# Side-chain substitutions in a helical minibinder against PurQ

The binding site on PurQ, a phosphoribosylformylglycinamidine synthase subunit from Pyrococcus furiosus, poses a mixed chemical problem. Aromatic and aliphatic side chains lie among charged groups and exposed loop backbone, so a binder must cover nonpolar surface without leaving polar atoms unpartnered.

Target sequence: MVKFAVVVFPGTNCDFETVEAIKRAGGKAERVWYKDSIKDYDGVVIPGGFSYADYLRAGAIAARQRIMEEIRELAEEGRPILGICNGFQILTEAGLLPGALRPNKIPRFLCKWVHLKVVDVRTPFTYLYEEGEVVRMPIAHAEGNYYIDDPSKVRIVFQYSDEKGSITEEANPNGSVLNIAGVANMEGNILGMMPHPERASHYFLGSEDGLKVFKGMVEWVRS

Starting binder sequence: SRAEDSRYEAYYLLYKFLNFLGDKFGDDIREVMEVFEELQNFVKDNVNEIPLTPDDVEEGIREFIEEGNYRTAREAGEALKRYIRRLARRR

A model of the two together, with the target as the first chain:
């Protein structure tokens, strides 16, 4: 039975949805406190949600914790590592993904559904999608504005698009470079994304388009 | 199961309400984020004790999103919590 660690930091609040999404994908998920070890897990998800009293400092502190060293070791073994929203920020702060997340171009909290084009289907997270497939997932952030000097240092995995898959300025909610919604490292096993696939994991929630992210992870580890 | 379905209904109502908060009050980033955290924790702490039906969700959307008139995100969040607590008493 493949087993995933869902990492819990102070202020994590999407951990329940993440556990349910992994279970629905056919995997096993355990919430693991950030001070505990994850060395015996087959993959890792860092969910979103930090206390709003000090979200910037909380992310920076999280990036320096010992658990991030264990995550790096699992990534070097080829294990899938997924950072969602604040989890993506933690991955960039820890140096596991290049680039940075900045305040939204228009200073506003965004909480809405967006369309995404699946650009790279050769990762553990995306190989169950068809290349160019347009999916719907929700966003909930004030600092989703991804920036990178040299885009050739990442694999662009998801881009904000219109419903037909066109990469337009209007479809970009936060000002991210190249409409980037999610990136992977060059090996493909570390994915950071701003949209919430765990909130698009059941038709009752409005979409199942995010479930394949978790199914891909589970099937990848089993193989 | 009915318990699993009820949890999804509660989260669906929550997410519809959070979309409303972001749409209406998104310029007040700090307050909206604080209310978001409070509402998500409130639902997480109570979801197994307050089974919502599809009718409850439809009523919540109509009464508290479509017909609601709030000055602030905090006022809106308190209204949703009162609604959910009222449903708990009717059981």
């Amino acid at each position: 039975m493949v087993k995933f660690a869902v990492v819990v930091f102070p202020g994590t609040n999407c951990d329940f949805e993440t556990v349910e999404a992994i279970k629905r994908a056919g995997g096993k998920a355990e919430r693991v406190w950030y001070k505990d070890s994850i060395k015996d897990y087959d993959g890792v998800v860092i969910p979103g949600g930090f206390s709003y009293a000090d979200y910037l400092r909380a992310g920076a502190i999280a990036a320096r914790q010992r658990i991030m060293e264990e995550i790096r070791e699992l990534a070097e073994e080829g294990r899938p590592i997924l950072g969602i929203c604040n989890g993506f920020q933690i991955l960039t702060e820890a140096g596991l993904l290049p680039g940075a997340l900045r305040p939204n171009k228009i200073p506003r909290f965004l909480c809405k559904w967006v369309h995404l084009k699946v650009v790279d289907v050769r990762t553990p997270f995306t190989y169950l999608y068809e290349e160019g497939e347009v999916v719907r997932m929700p966003i909930a952030h004030a600092e989703g504005n991804y920036y990178i000097d040299d885009p050739s240092k990442v694999r662009i995995v998801f881009q904000y698009s219109d419903e037909k898959g066109s990469i337009t300025e209007e479809a970009n909610p936060n000002g991210s470079v190249l409409n980037i919604a999610g990136v992977a490292n060059m090996e493909g096993n570390i994915l950071g994304m701003m949209p919430h696939p765990e909130r698009a994991s059941h038709y009752f929630l409005g979409s199942e388009d995010g479930l394949k992210v978790f199914k891909g992870m589970v099937e990848w580890v089993r193989s | 199961s009915r318990a699993e379905d009820s949890r999804y209904e509660a989260y669906y109502l929550l997410y519809k309400f959070l979309n409303f908060l972001g749409d209406k009050f998104g310029d007040d980033i700090r307050e909206v984020m604080e209310v978001f955290e409070e509402l998500q924790n409130f639902v997480k702490d109570n979801v197994n004790e307050i089974p919502l039906t599809p009718d409850d969700v439809e009523e919540g959307i109509r009464e508290f999103i479509e017909e609601g008139n709030y000055r602030t995100a905090r006022e809106a969040g308190e209204a949703l919590k009162r609604y959910i607590r009222r449903l708990a008493r009717r059981r």

The 91-residue binder meets the site through its first two helices and their connecting loop. All structures and outcomes here come from computational prediction, and none is measured experimentally. Each trial mutates the reference, meaning the best design so far, and is compared with it.

## Trial 1: Y8N+E34Y

Y8N+E34Y leaves predicted binding unchanged and is not kept. In helix 1, Tyr8 lies against target His202, Phe204 and Leu205, whereas Asn8 reaches only Phe204. In helix 2, Tyr34 gains a hydrogen bond to target Asp54, which may offset that loss.

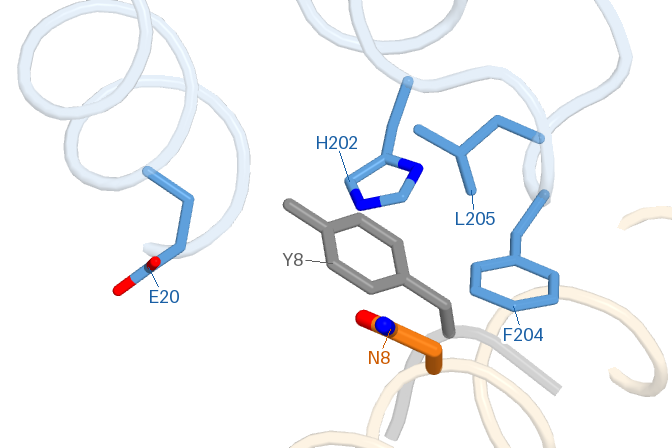
Y8N, with the old side chain gray, the new one orange, and target Glu20, His202, Phe204 and Leu205 blue. These views use one predicted model apiece and draw its polar contacts as dashes; only those that persist from model to model count as bonds in the text.

## Trial 2: N19E

N19E is predicted to be neutral, and the reference stands. In helix 1, glutamate keeps asparagine's contact with target Cys111 and adds a hydrogen bond to target Trp113. Binder Tyr15 and Gln40 lose contacts with target Glu17, perhaps cancelling the gain.

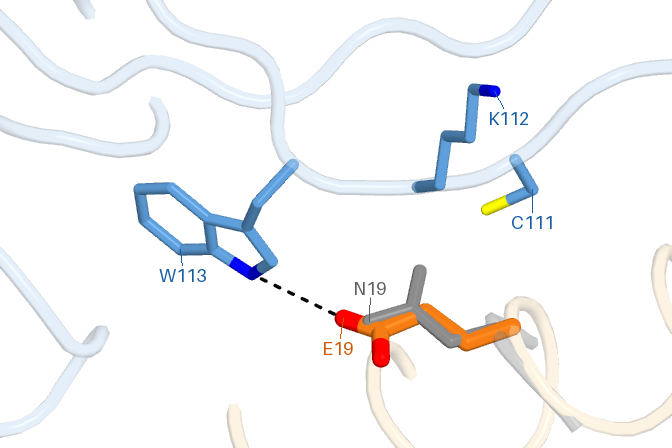
N19E beside target Cys111, Lys112 and Trp113.

## Trial 3: N19V+F36Q

N19V+F36Q ranks far lower and is discarded. In the reference, binder Asn19 touches target Cys111, and Phe36 of helix 2 rests on target Tyr52, Phe109 and Ala140. The variant cannot be placed reliably, and neither mutation can be blamed individually.

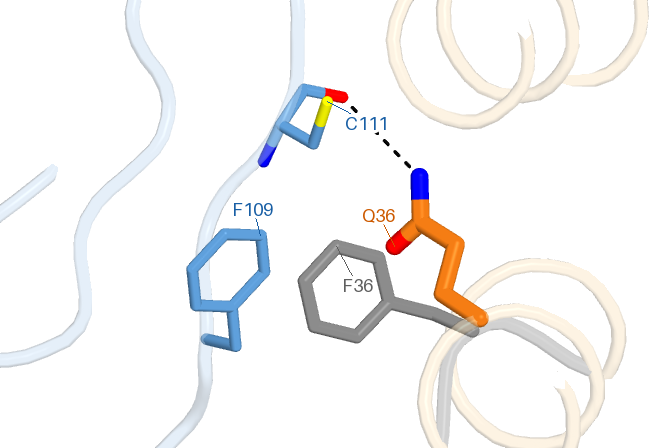
F36Q with target Phe109 and Cys111, the old binder overlaid on the new pose.

## Trial 4: Y15K+Q40L

Y15K+Q40L severely underperforms in silico and is rejected. Binder Tyr15 and Gln40 both hydrogen-bond to target Glu17 in the reference, with the tyrosine also covering target Arg199 and Leu205. The new pose is uncertain, but losing either the ring or the amide is plausibly costly.

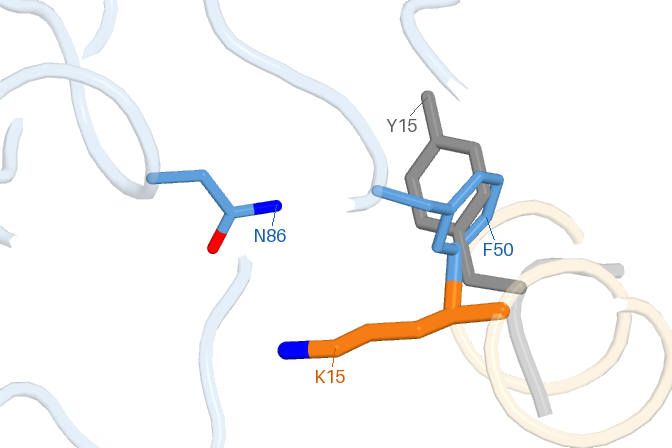
Y15K with target Phe50 and Asn86, the old binder overlaid on the new pose.

## Trial 5: Y8W+I29S+K44H

Predicted affinity decreases with Y8W+I29S+K44H, so the reference is retained. Binder Trp8 keeps tyrosine's partners and hydrogen-bonds to target His202. In helix 2, Ser29 trades isoleucine's packing against target Pro107, Arg108 and Ala142 for a hydrogen bond to the target Phe109 backbone. Binder His44 touches target Phe16 but lacks lysine's salt bridge to target Asp15. These losses may outweigh the gains.

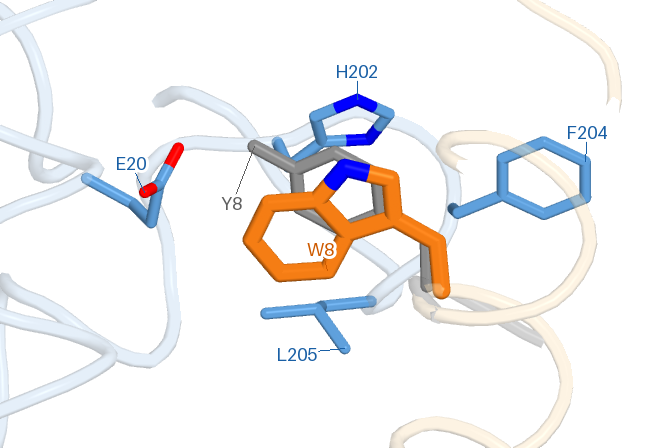
Y8W beside target Glu20, His202, Phe204 and Leu205.

## Trial 6: Y11I

Y11I is predicted to be deleterious and is dropped. Both side chains contact target Phe16 and Glu17, but neighbours in helix 1 lose contacts with target Phe204 and Leu205. The β-branched isoleucine may alter how the helix sits.

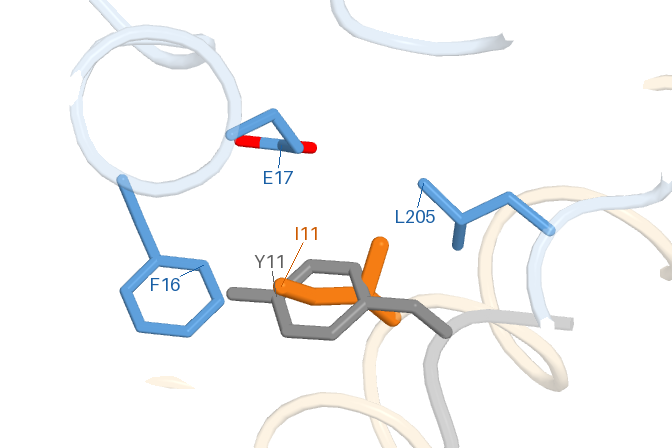
Y11I beside target Phe16, Glu17 and Leu205.

## Trial 7: Y8L

Y8L sharply reduces predicted binding and is not adopted. No dependable pose remains, suggesting that binder Tyr8 matters where it meets target His202, Phe204 and Leu205. Yet asparagine is tolerated here alongside E34Y, so ring loss alone is an incomplete explanation.

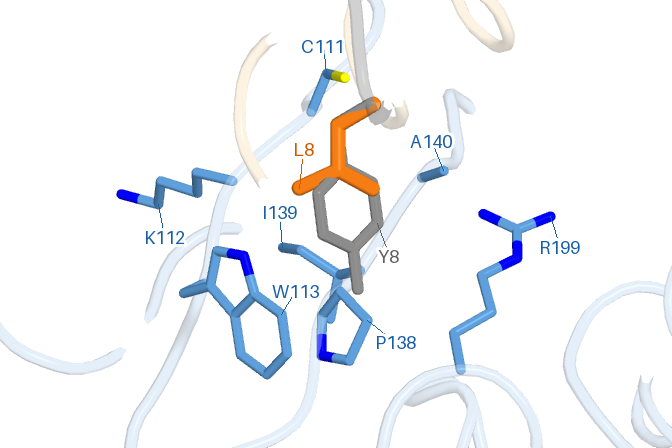
Y8L with target Cys111, Trp113, Ala140 and Arg199, the old binder overlaid on the new pose.

## Trial 8: N19E+E37S+V47I

N19E+E37S+V47I outperforms the reference in silico and replaces it. Binder Glu19 again hydrogen-bonds to target Trp113. In helix 2, Ser37 gives up glutamate's contact with target Tyr52 and only grazes target Asn13 and Ser51, while position 47 has no consistent partner before or after. Binder Lys44 gains a hydrogen bond to the target Thr12 backbone. Since N19E alone is neutral, the benefit probably requires at least one of the other mutations.

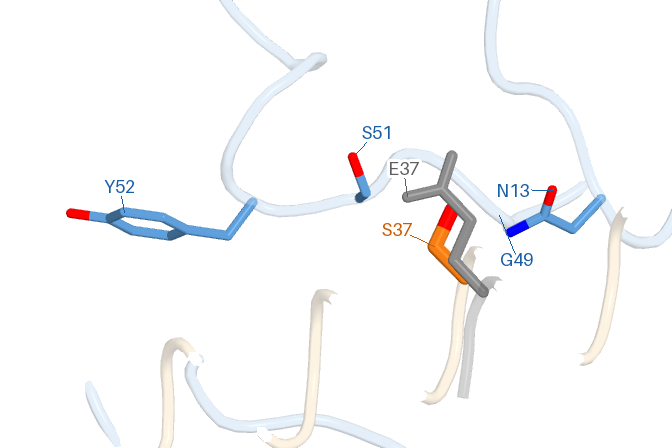
E37S beside target Asn13, Gly49, Ser51 and Tyr52.

## Trial 9: G22A+F36A

Predicted affinity increases with G22A+F36A, which becomes the reference. Binder Ala22 keeps glycine's backbone hydrogen bond to target Arg108 and adds packing against target Phe109, Leu110 and Cys111. Alanine may also stabilize helix 1. Binder Ala36 loses phenylalanine's contacts, while binder Gln40 gains a hydrogen bond to target Arg199. The ring is thus dispensable here, although the mutations' contributions are not separated.

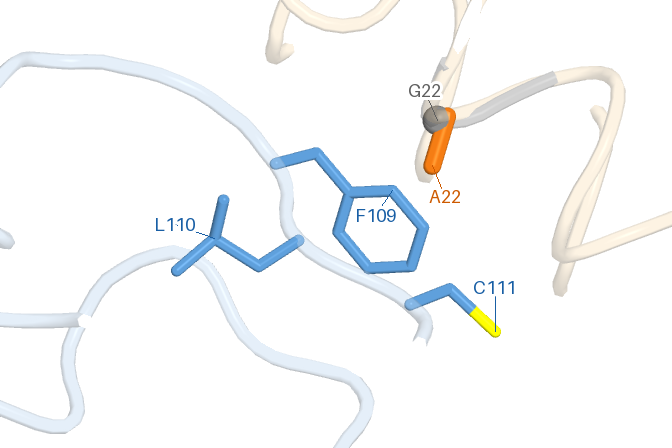
G22A beside target Phe109, Leu110 and Cys111.

## Trial 10: V32W+K44Q

V32W+K44Q is predicted to be strongly deleterious and is discarded. Without a credible pose, the cause is conjectural. Tryptophan may be too bulky where binder Val32 meets target Phe109, and glutamine cannot reproduce the salt bridge from binder Lys44 to target Asp15.

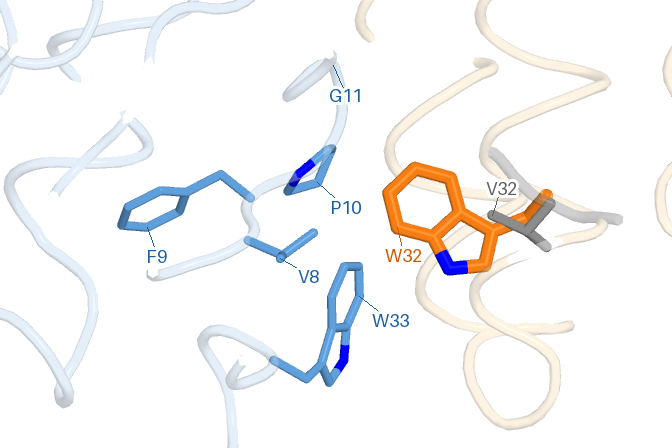
V32W with target Phe9, Pro10 and Trp33, the old binder overlaid on the new pose.

## Trial 11: D5W+Y11A+E19W

D5W+Y11A+E19W ranks far lower, leaving the reference in place. Binder Trp5 adds contact with target Tyr203, but binder Ala11 scarcely reaches tyrosine's partner, target Glu17. Binder Trp19 touches target Trp113 without glutamate's hydrogen bond. Binder Tyr15 also loses its hydrogen bond to Glu17 and its packing against target Arg199 and Leu205, suggesting a displaced helix 1.

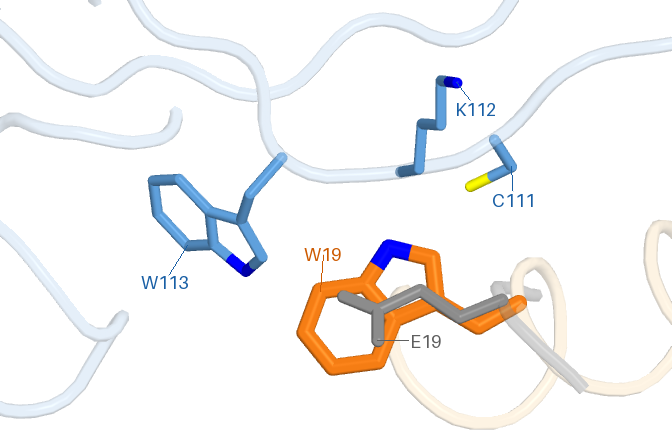
E19W beside target Cys111, Lys112 and Trp113.

## Trial 12: D5I+M33I

With D5I+M33I, predicted binding is unchanged, and neither mutation is kept. Binder Ile5 touches target Phe204 as aspartate does. Binder Ile33 retains methionine's partners, target Tyr52 and Phe109, and adds target Phe50 and Ser51 without evident benefit.

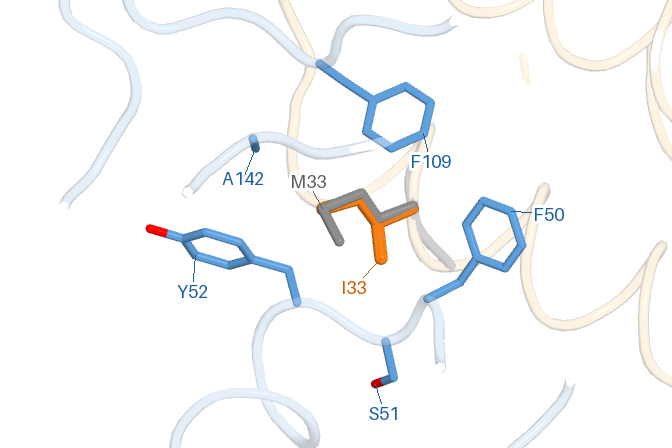
M33I beside target Phe50, Ser51, Tyr52 and Phe109.

## Trial 13: Y11L+E19N+A73P

Y11L+E19N+A73P underperforms greatly in silico and is rejected. Its placement is unreliable. The mutations may disturb binder Tyr11's packing against target Glu17 and binder Glu19's hydrogen bond to target Trp113, while proline could distort helix 4, outside the interface.

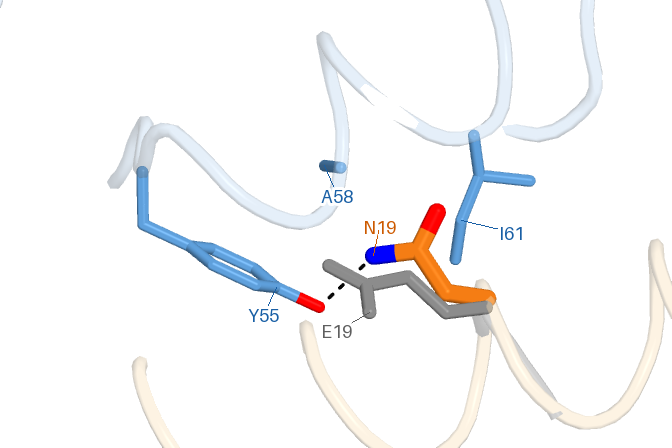
E19N with target Tyr55, Ala58 and Ile61, the old binder overlaid on the new pose.

## Trial 14: S37N

S37N ranks level with the reference, which is retained. Binder Ser37 hydrogen-bonds to target Asn13 in the current reference, and asparagine does likewise while touching target Ser51. Either small polar residue appears adequate.

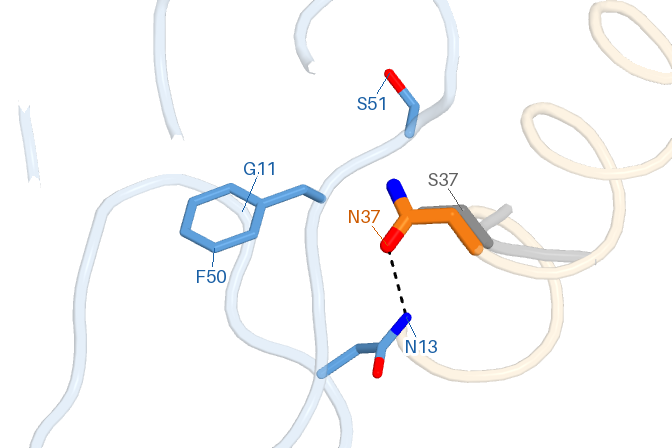
S37N beside target Gly11, Asn13, Phe50 and Ser51.

## Trial 15: E9L

E9L slightly improves predicted binding and is carried forward. Glu9 in helix 1 has no persistent target contact, whereas leucine lies against target Phe204. The small gain probably reflects added nonpolar cover for that ring.

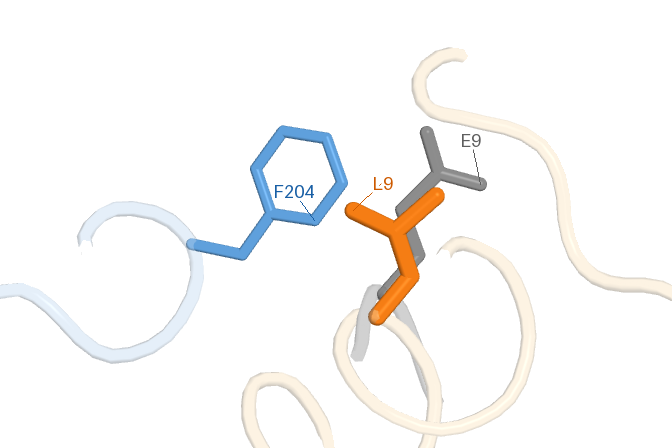
E9L beside target Phe204.

## Trial 16: L18Q+M33E+L52I

L18Q+M33E+L52I is predicted to be neutral and is not adopted. Binder Gln18 hydrogen-bonds to target Arg199, which leucine only brushes. Binder Glu33 keeps methionine's contact with target Phe109 but loses target Tyr52, possibly balancing that gain. Binder loop position 52 stays out of steady contact.

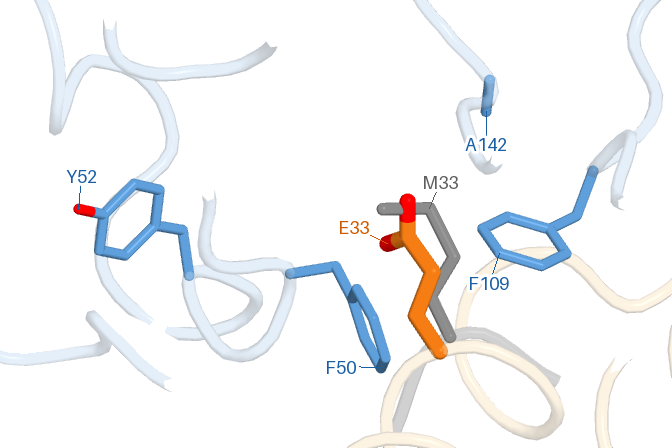
M33E beside target Phe50, Tyr52, Phe109 and Ala142.

## The resulting design and its interface

The best design is the trial 15 variant, which carries E9L+N19E+G22A+F36A+E37S+V47I and ranks far higher than the start.

Final binder sequence: SRAEDSRYLAYYLLYKFLEFLADKFGDDIREVMEVASELQNFVKDNINEIPLTPDDVEEGIREFIEEGNYRTAREAGEALKRYIRRLARRR

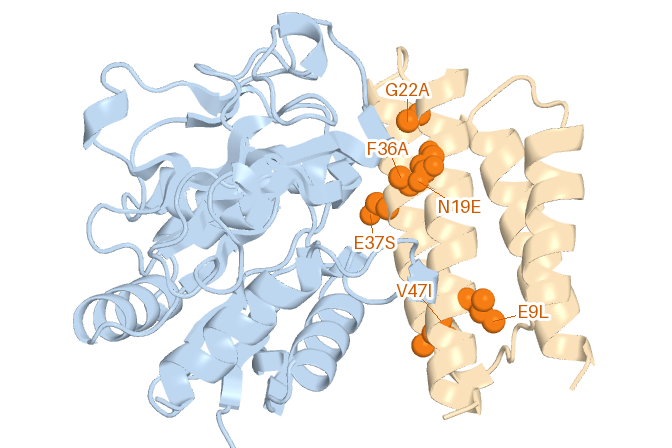
The final complex, with the target pale blue, the binder pale orange and side chains that differ from the start as orange spheres.

The predictions favor an aromatic face on binder helix 1, with Tyr8 against target His202, Phe204 and Leu205, Tyr11 against target Glu17, and Tyr15 hydrogen-bonded to that same carboxylate. Leucine at binder position 9 extends this face modestly. Alanines at binder positions 22 and 36 are favored as a pair, as is the combination of Glu19, Ile47 and a small polar residue at 37.

The binder's connecting loop, never varied here, holds target Arg108 and Phe109 through a salt bridge and backbone hydrogen bonding. On helix 2, the favored designs keep aliphatic Ile29 and Val32 against that target loop, Gln40 between target Glu17 and Arg199, and cationic Lys44 beside target Asp15. Support for these helix 2 residues, as for Tyr15, comes only from combined mutations. Binder positions 5 and 33 appear more permissive.

The predictions argue most directly against leucine at binder position 8 and isoleucine at 11, and more tentatively against bulk at 32, loss of charge at 44 and proline in helix 4. Added contacts alone do not reliably raise predicted affinity, particularly when existing ones are lost in exchange.